# Changing a minibinder against a Big-1 domain-containing protein

Our target is a Big-1 domain-containing protein from Pseudomonadota.

Target sequence: MAVNYAAALKTARMQAVADAIDAGSGPGTLEIATTGFASVLAILTLADPCGTVSGSVLTLDTTPAIEDSAANATGTAAVARIKDSNGNVIVNNLTVGTSATDIVLTSTSITTGQLVQVTSATFTHAT

Starting binder: SNIEELYKELAGKVSPEALDKIQNYKGELPKKPNDPFFQLKVAAKAYEEGIITKEQFDAKEKVIIKKIDEEEKKQ

Co-folded model of the target and the binder:
């Protein structure tokens, strides 16, 4: 038997994550990198507020798209992290892929100067 | 206004060409995060923090400036 948290508590915890991302005087950022954060390929500005919480899920606002107009470097996107406006890491080790990952891109192959757009970004409270 | 605040923030951090685009912008600074002026601010901060190199910043700045020019043509 695993410990179970009340649904309202999971919602409140995910709202605290959203509030932490939004902390400071401006929007947070999403950094997309190669494996192990060896090279930061793109840095995308989030909305402020960054997203909405429903149930135990934080969904980032992607309307308009979360994007970087010009990727920093060439490489394969593998991991991501979210920082608040002051540069504090709030969420780390997010998965990146073209489906069924925390951060969803059209392609994980990124080239310097490329427009990079996120099509989906969702995070769920652990059970 | 917001554009004057952006100019002061980026003075000495971006190229003279980028500052010229900021100085000559005739509208209100858009509040949307995908606006190229916000992306210029993000790039400058990334360089200051050592996340990207000067060469990566310079290349990125050129593309952002081109995007600003393209957006002005749509108006």
């Amino acid at each position: 038997m695993a410990v179970n948290y009340a649904a309202a508590l999971k919602t409140a915890r995910m709202q605290a994550v959203a509030d932490a991302i939004d902390a400071g005087s401006g929007p947070g950022t999403l950094e997309i990198a190669t494996t192990g954060f060896a090279s930061v390929l793109a840095i995308l500005t989030l909305a402020d507020p960054c997203g909405t919480v429903s149930g135990s899920v934080l969904t980032l606002d992607t309307t308009p798209a979360i994007e970087d107009s010009a990727a920093n470097a060439t490489g394969t996107a593998a991991v991501a992290r979210i920082k608040d406006s002051n540069g504090n890491v709030i969420v780390n080790n997010l998965t990146v892929g073209t489906s069924a990952t925390d951060i969803v891109l059209t392609s994980t192959s990124i080239t310097t100067g490329q427009l990079v757009q996120v099509t989906s970004a969702t995070f769920t409270h652990a059970t | 206004s917001n554009i004057e605040e952006l100019y002061k923030e980026l003075a000495g951090k971006v190229s003279p060409e980028a500052l010229d685009k900021i100085q000559n912008y005739k509208g209100e600074l858009p509040k949307k995060p995908n606006d190229p002026f916000f992306q210029l601010k993000v790039a400058a901060k990334a360089y200051e923090e050592g996340i990207i190199t000067k060469e990566q910043f310079d290349a990125k700045e050129k593309v952002i400036i081109k995007k600003i020019d393209e957006e002005e043509k749509k108006q």

Every structure and binding outcome here is computed, not measured.

## Round 1

We begin with A43L, K60F and K67E in the binder, and predicted affinity decreases sharply. The starting design, our template, has two lysines on helix 4 facing target acids. K60 forms a salt bridge with D68 and hydrogen bonds to N72 and the A70 backbone; K67 pairs with E67 and hydrogen-bonds to S69. Phenylalanine cannot replace those bonds, and glutamate would face a like charge. Binder A43 has no regular contact. The variant cannot be placed reliably, so our explanation is an inference.

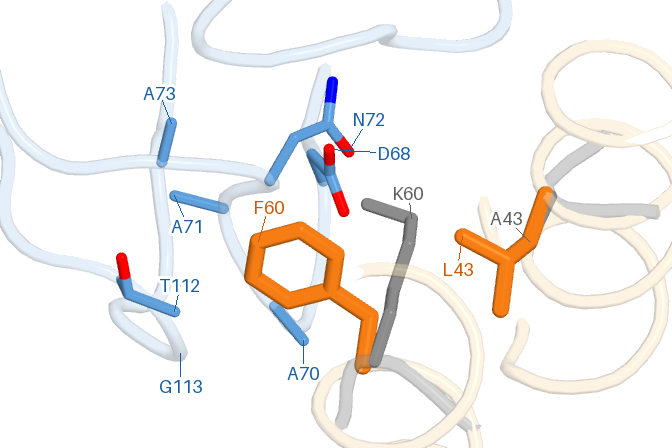
K60F and A43L overlaid on the template's pose near target D68, A70 and N72, with old side chains gray, new ones orange and target residues blue. The close-ups each come from a single predicted structure, whose polar contacts are dashed; a bond that most other predictions lack is treated as absent in the text.

## Round 2

Q39N, I51M and K60A together are predicted to impair binding severely. In the template, Q39 on helix 3 hydrogen-bonds to target S69 and the E67 backbone, while loop residue I51 rests against target V40. Asparagine may fall short, methionine is more flexible, and alanine removes K60's charge. No dependable pose emerges.

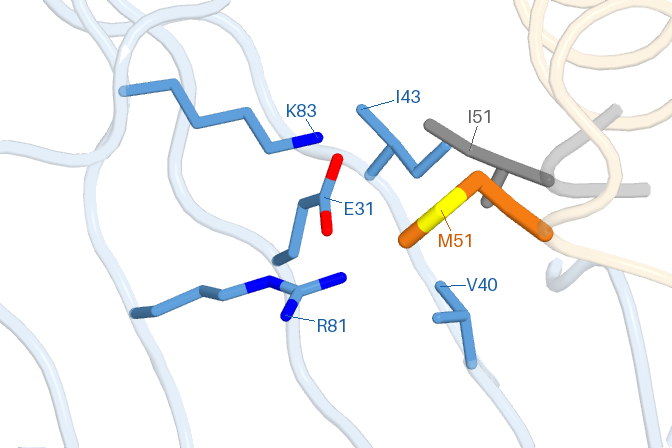
I51M beside target V40 and I43.

## Round 3

Next come Q56R, K60I and K67R, which are expected to reduce affinity greatly. Binder Q56 only grazes target N72 and A73. Arginine preserves the charge at 67, but isoleucine at 60 offers target D68 no partner. With the pose uncertain, we cannot judge either arginine separately.

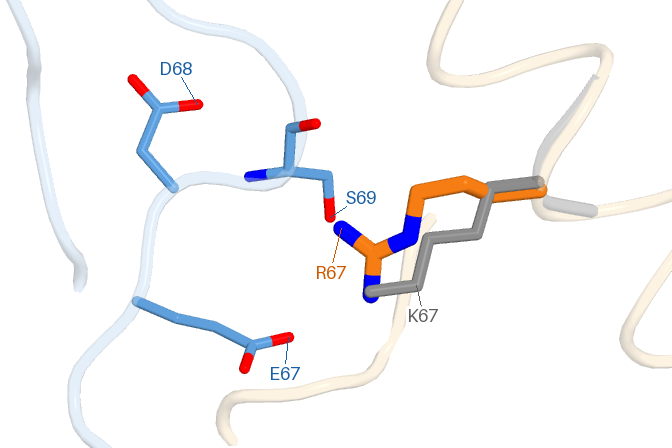
K67R overlaid on the template's pose near target E67, D68 and S69.

## Round 4

With N34D, Q56E and K60E, predicted affinity decreases steeply, and the pose is unresolved. The template's loop residue N34 lies against target P64 and E67. We are adding three acids around an already acidic surface, and the one at 60 could turn attraction to target D68 into repulsion.

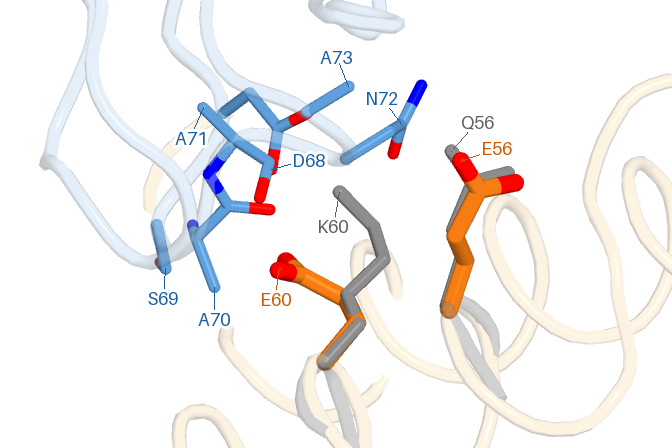
K60E and Q56E overlaid on the template's pose near target D68 and N72.

## Round 5

N34A, K60F and K67Y are predicted to be very harmful. Alanine trims the side chain touching target P64, and aromatic rings replace both salt-bridging lysines. We get no trustworthy placement, but bulk seems a poor substitute for charge here.

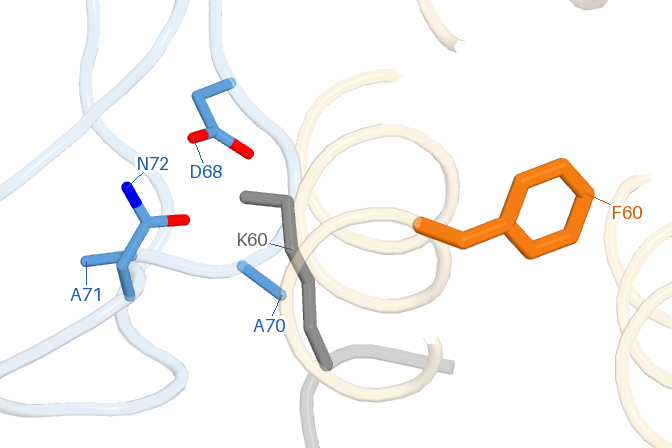
K60F overlaid on the template's pose near target D68, A70 and N72.

## Round 6

Now take I51R with K60L: the pair is predicted to diminish binding drastically. Arginine puts a charge where isoleucine meets the nonpolar target V40, and leucine cannot bond with target D68 or N72. Either could explain why the binder finds no convincing position.

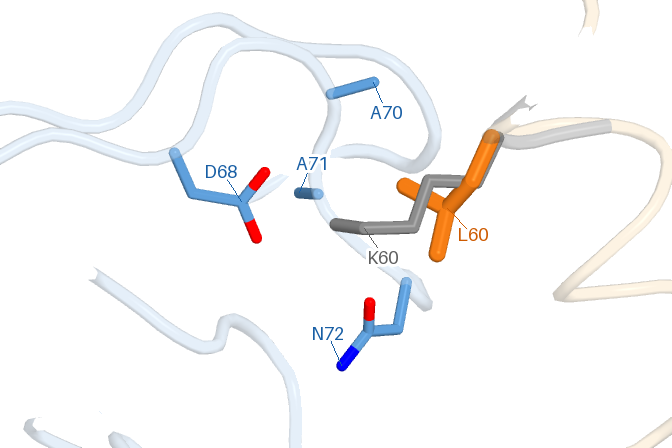
K60L overlaid on the template's pose near target D68 and N72.

## Round 7

For N34D, I51D and K60M, we again see a large decrease in predicted affinity, with no reliable pose. Aspartates replace the residues touching target P64 and V40. Methionine is long and flexible like lysine, but lacks the amino group that bonds to target D68. Notice that every variant so far gives up that group.

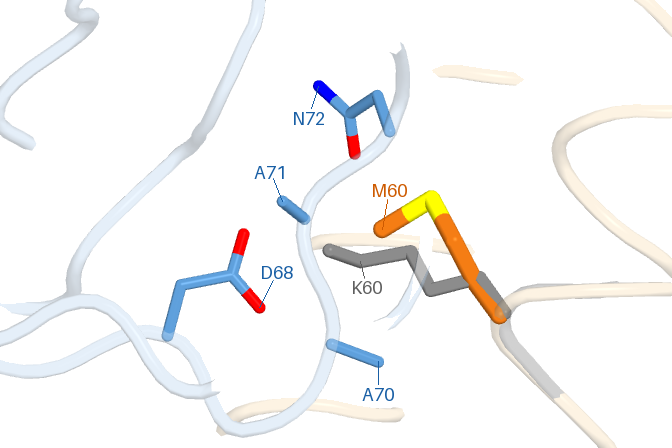
K60M overlaid on the template's pose near target D68, A70 and N72.

## Round 8

P33V, Q56M and K67V are expected to reduce affinity. The template's loop residue P33 nestles against target L46 and A47, and valine may loosen that loop. Methionine replaces a marginal contact, while valine at 67 cannot pair with target E67. The pose is again uncertain, though this variant keeps K60 and its setback is smaller.

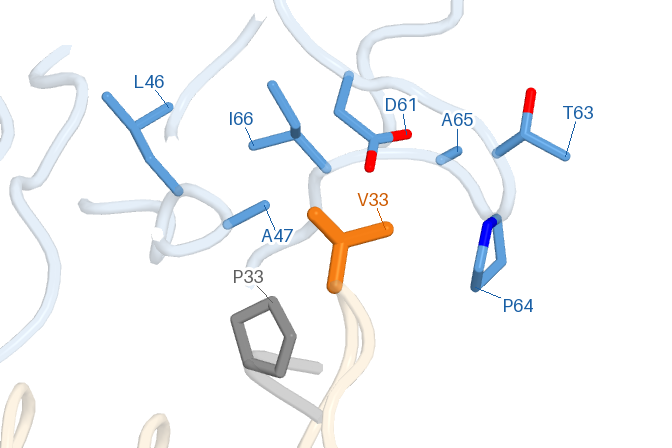
P33V beside target L46, A47 and P64.

## Round 9

The combination N34W, Q39D and V42L is predicted to impair binding. Tryptophan adds bulk by target P64, and leucine may crowd the spot where binder V42 meets target I43. Aspartate brings negative charge where Q39 bonds near target E67. Without a credible pose, these remain possibilities, and our template stands.

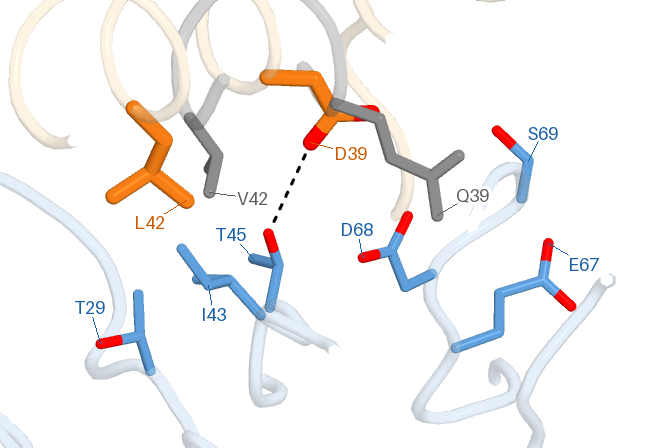
V42L and Q39D near target I43, E67 and S69.

## Round 10

With N34D, F38W and K41R, predicted affinity increases. On helix 3, F38 has no lasting contact, but the larger W38 reaches target G26, P27 and T45. That added surface plausibly outweighs placing D34 against the like-charged target E67, though no change is isolated. Position 41 makes no consistent contact either way. Binder L29 also gains target G26, while P33 loses A47. This becomes our template.

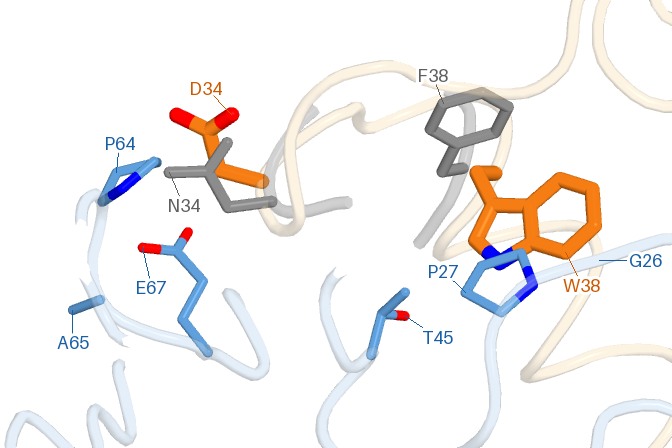
N34D and F38W near target G26, P27, T45 and E67.

## Round 11

S1D, A11K and K66E are predicted to boost binding strongly. Yet none of these positions holds a contact with the target, before or after. The differences lie elsewhere: binder K31 now lies against target D48 and hydrogen-bonds to the S25 and D48 backbones, D34 leaves target E67, and L29 leaves G26. That rearrangement may help, but the contacts do not tell us how the changes cause it. We carry all three forward.

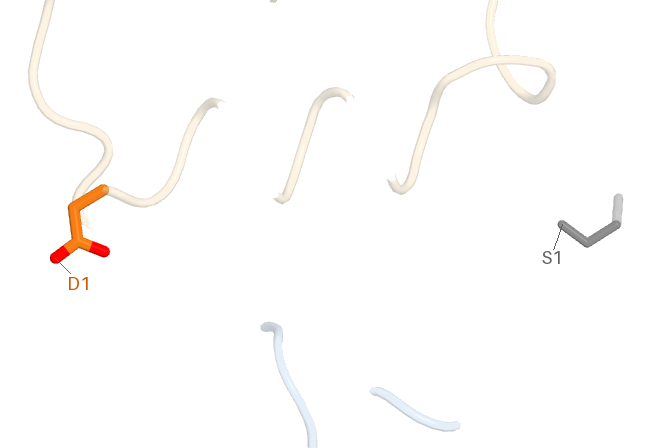
S1D with the old binder overlaid on the new pose, and no target residue near enough to draw.

## Round 12

D35N, A59I and E72L are expected to enhance affinity. On helix 4, isoleucine at 59 brushes target A70, T112 and G113, where alanine makes no regular contact. Positions 35 and 72 stay out of contact, and Q39 loses a hydrogen bond to the target's S69 backbone. Extra nonpolar surface might help, as might removing two acids, but the evidence is thin. All three join the template.

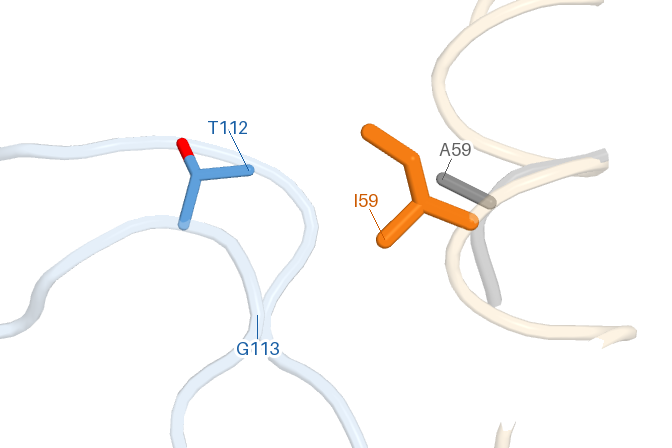
A59I beside target T112 and G113.

## Round 13

Y47K and E49H, both on helix 3, are predicted to be helpful. Neither residue at 47 engages the target. E49 skims target K83, N86 and G87, and histidine skims only the latter two. The contacts offer no clear explanation, but we keep both changes.

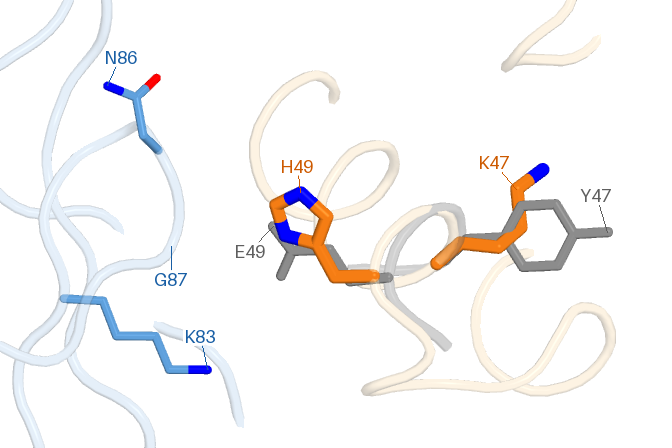
E49H and Y47K near target K83, N86 and G87.

## Round 14

When we make R41K, K45M and K60S, predicted affinity decreases dramatically. In the current template, R41 hydrogen-bonds to target S25, and K45 lightly touches target S85 and N86. Serine at 60 is polar, but uncharged and probably too short to span target D68, A70 and N72. No reliable pose remains, and the template stays.

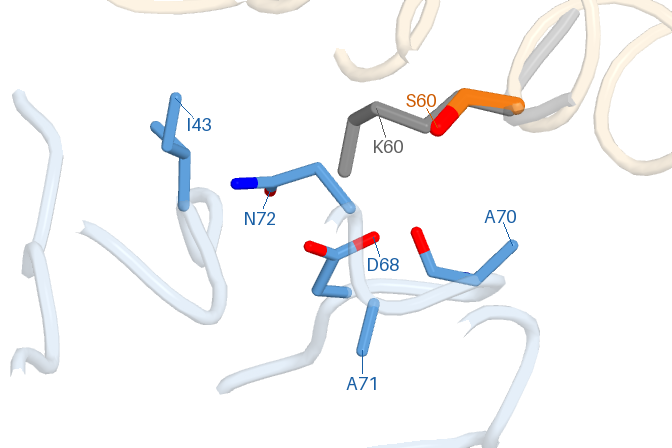
K60S overlaid on the template's pose near target D68, A70 and N72.

## Round 15

P33A, W38H and Q56E are predicted to diminish binding substantially. The template's P33 sits among target L46, A47, P64, A65 and I66; alanine meets P27 instead. H38 touches target P27 and T45 but loses G26. E56 stays against target N72 without glutamine's hydrogen bond to its backbone. Binder D34 gains a bond to target T45, but K31 loses its backbone bonds to S25 and D48. Losing proline's rigidity may unseat this loop, so far as we can tell from a combined change. We keep the template.

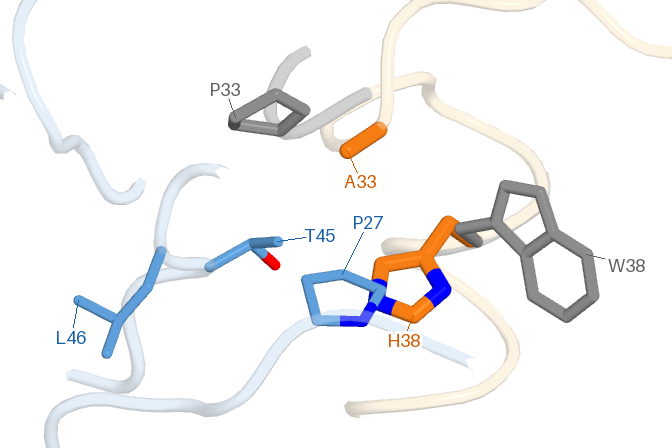
P33A and W38H near target P27, T45 and L46, with the old binder overlaid on the new pose.

## Round 16

Q39L, R41Q and I51D are expected to reduce affinity considerably. Leucine gives up the hydrogen bonds to target E67 and S69, only grazing T45, and Q41 loses target S25. D51 trades target V40 for salt bridges with R81 and K83, but also approaches the like-charged E31. The binder shifts, gaining contacts with target P27 and S85 while K31 loses its backbone bonds. Apparently the new salt bridges cannot repay those losses.

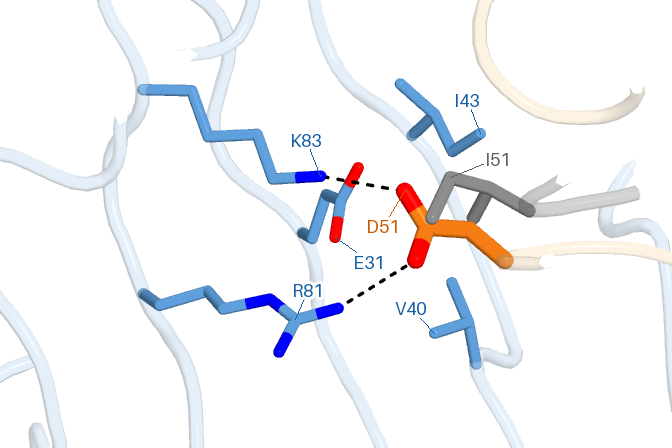
I51D among target E31, V40, R81 and K83.

## What the target wants

Our best design is the template from round 13. Its modelled interface is confident, and its predicted affinity is far above the start.

Final binder: DNIEELYKELKGKVSPEALDKIQNYKGELPKKPDNPFWQLRVAAKAKEHGIITKEQFDIKEKVIIEKIDEELKKQ

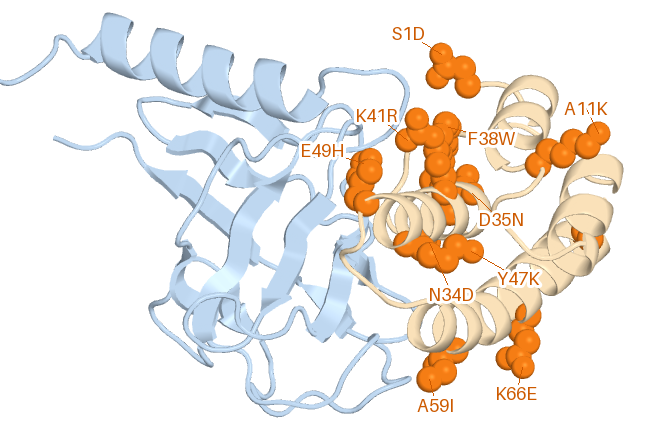
The final complex, with the target pale blue, the binder pale orange and side chains that differ from the start as orange spheres.

So what do the predictions favor? First, lysines facing the target's acids: binder K60 at D68, K67 at E67 and K31 at D48. Every variant replacing K60 suffers a large predicted loss, although each carries other changes too.

Second, they favor well-fitted nonpolar side chains: binder P33 between target L46 and P64, W38 over G26 and P27, V42 on I43, I51 on V40, I59 by T112 and V63 by A70. Third, they favor hydrogen bonding from binder Q39 to target E67 and S69, R41 to S25, and Q56 to the N72 backbone.

They argue against neutralizing or reversing the interface lysines, putting charge at binder position 51, or giving up P33 and Q39, with the caution that these changes all come in combinations.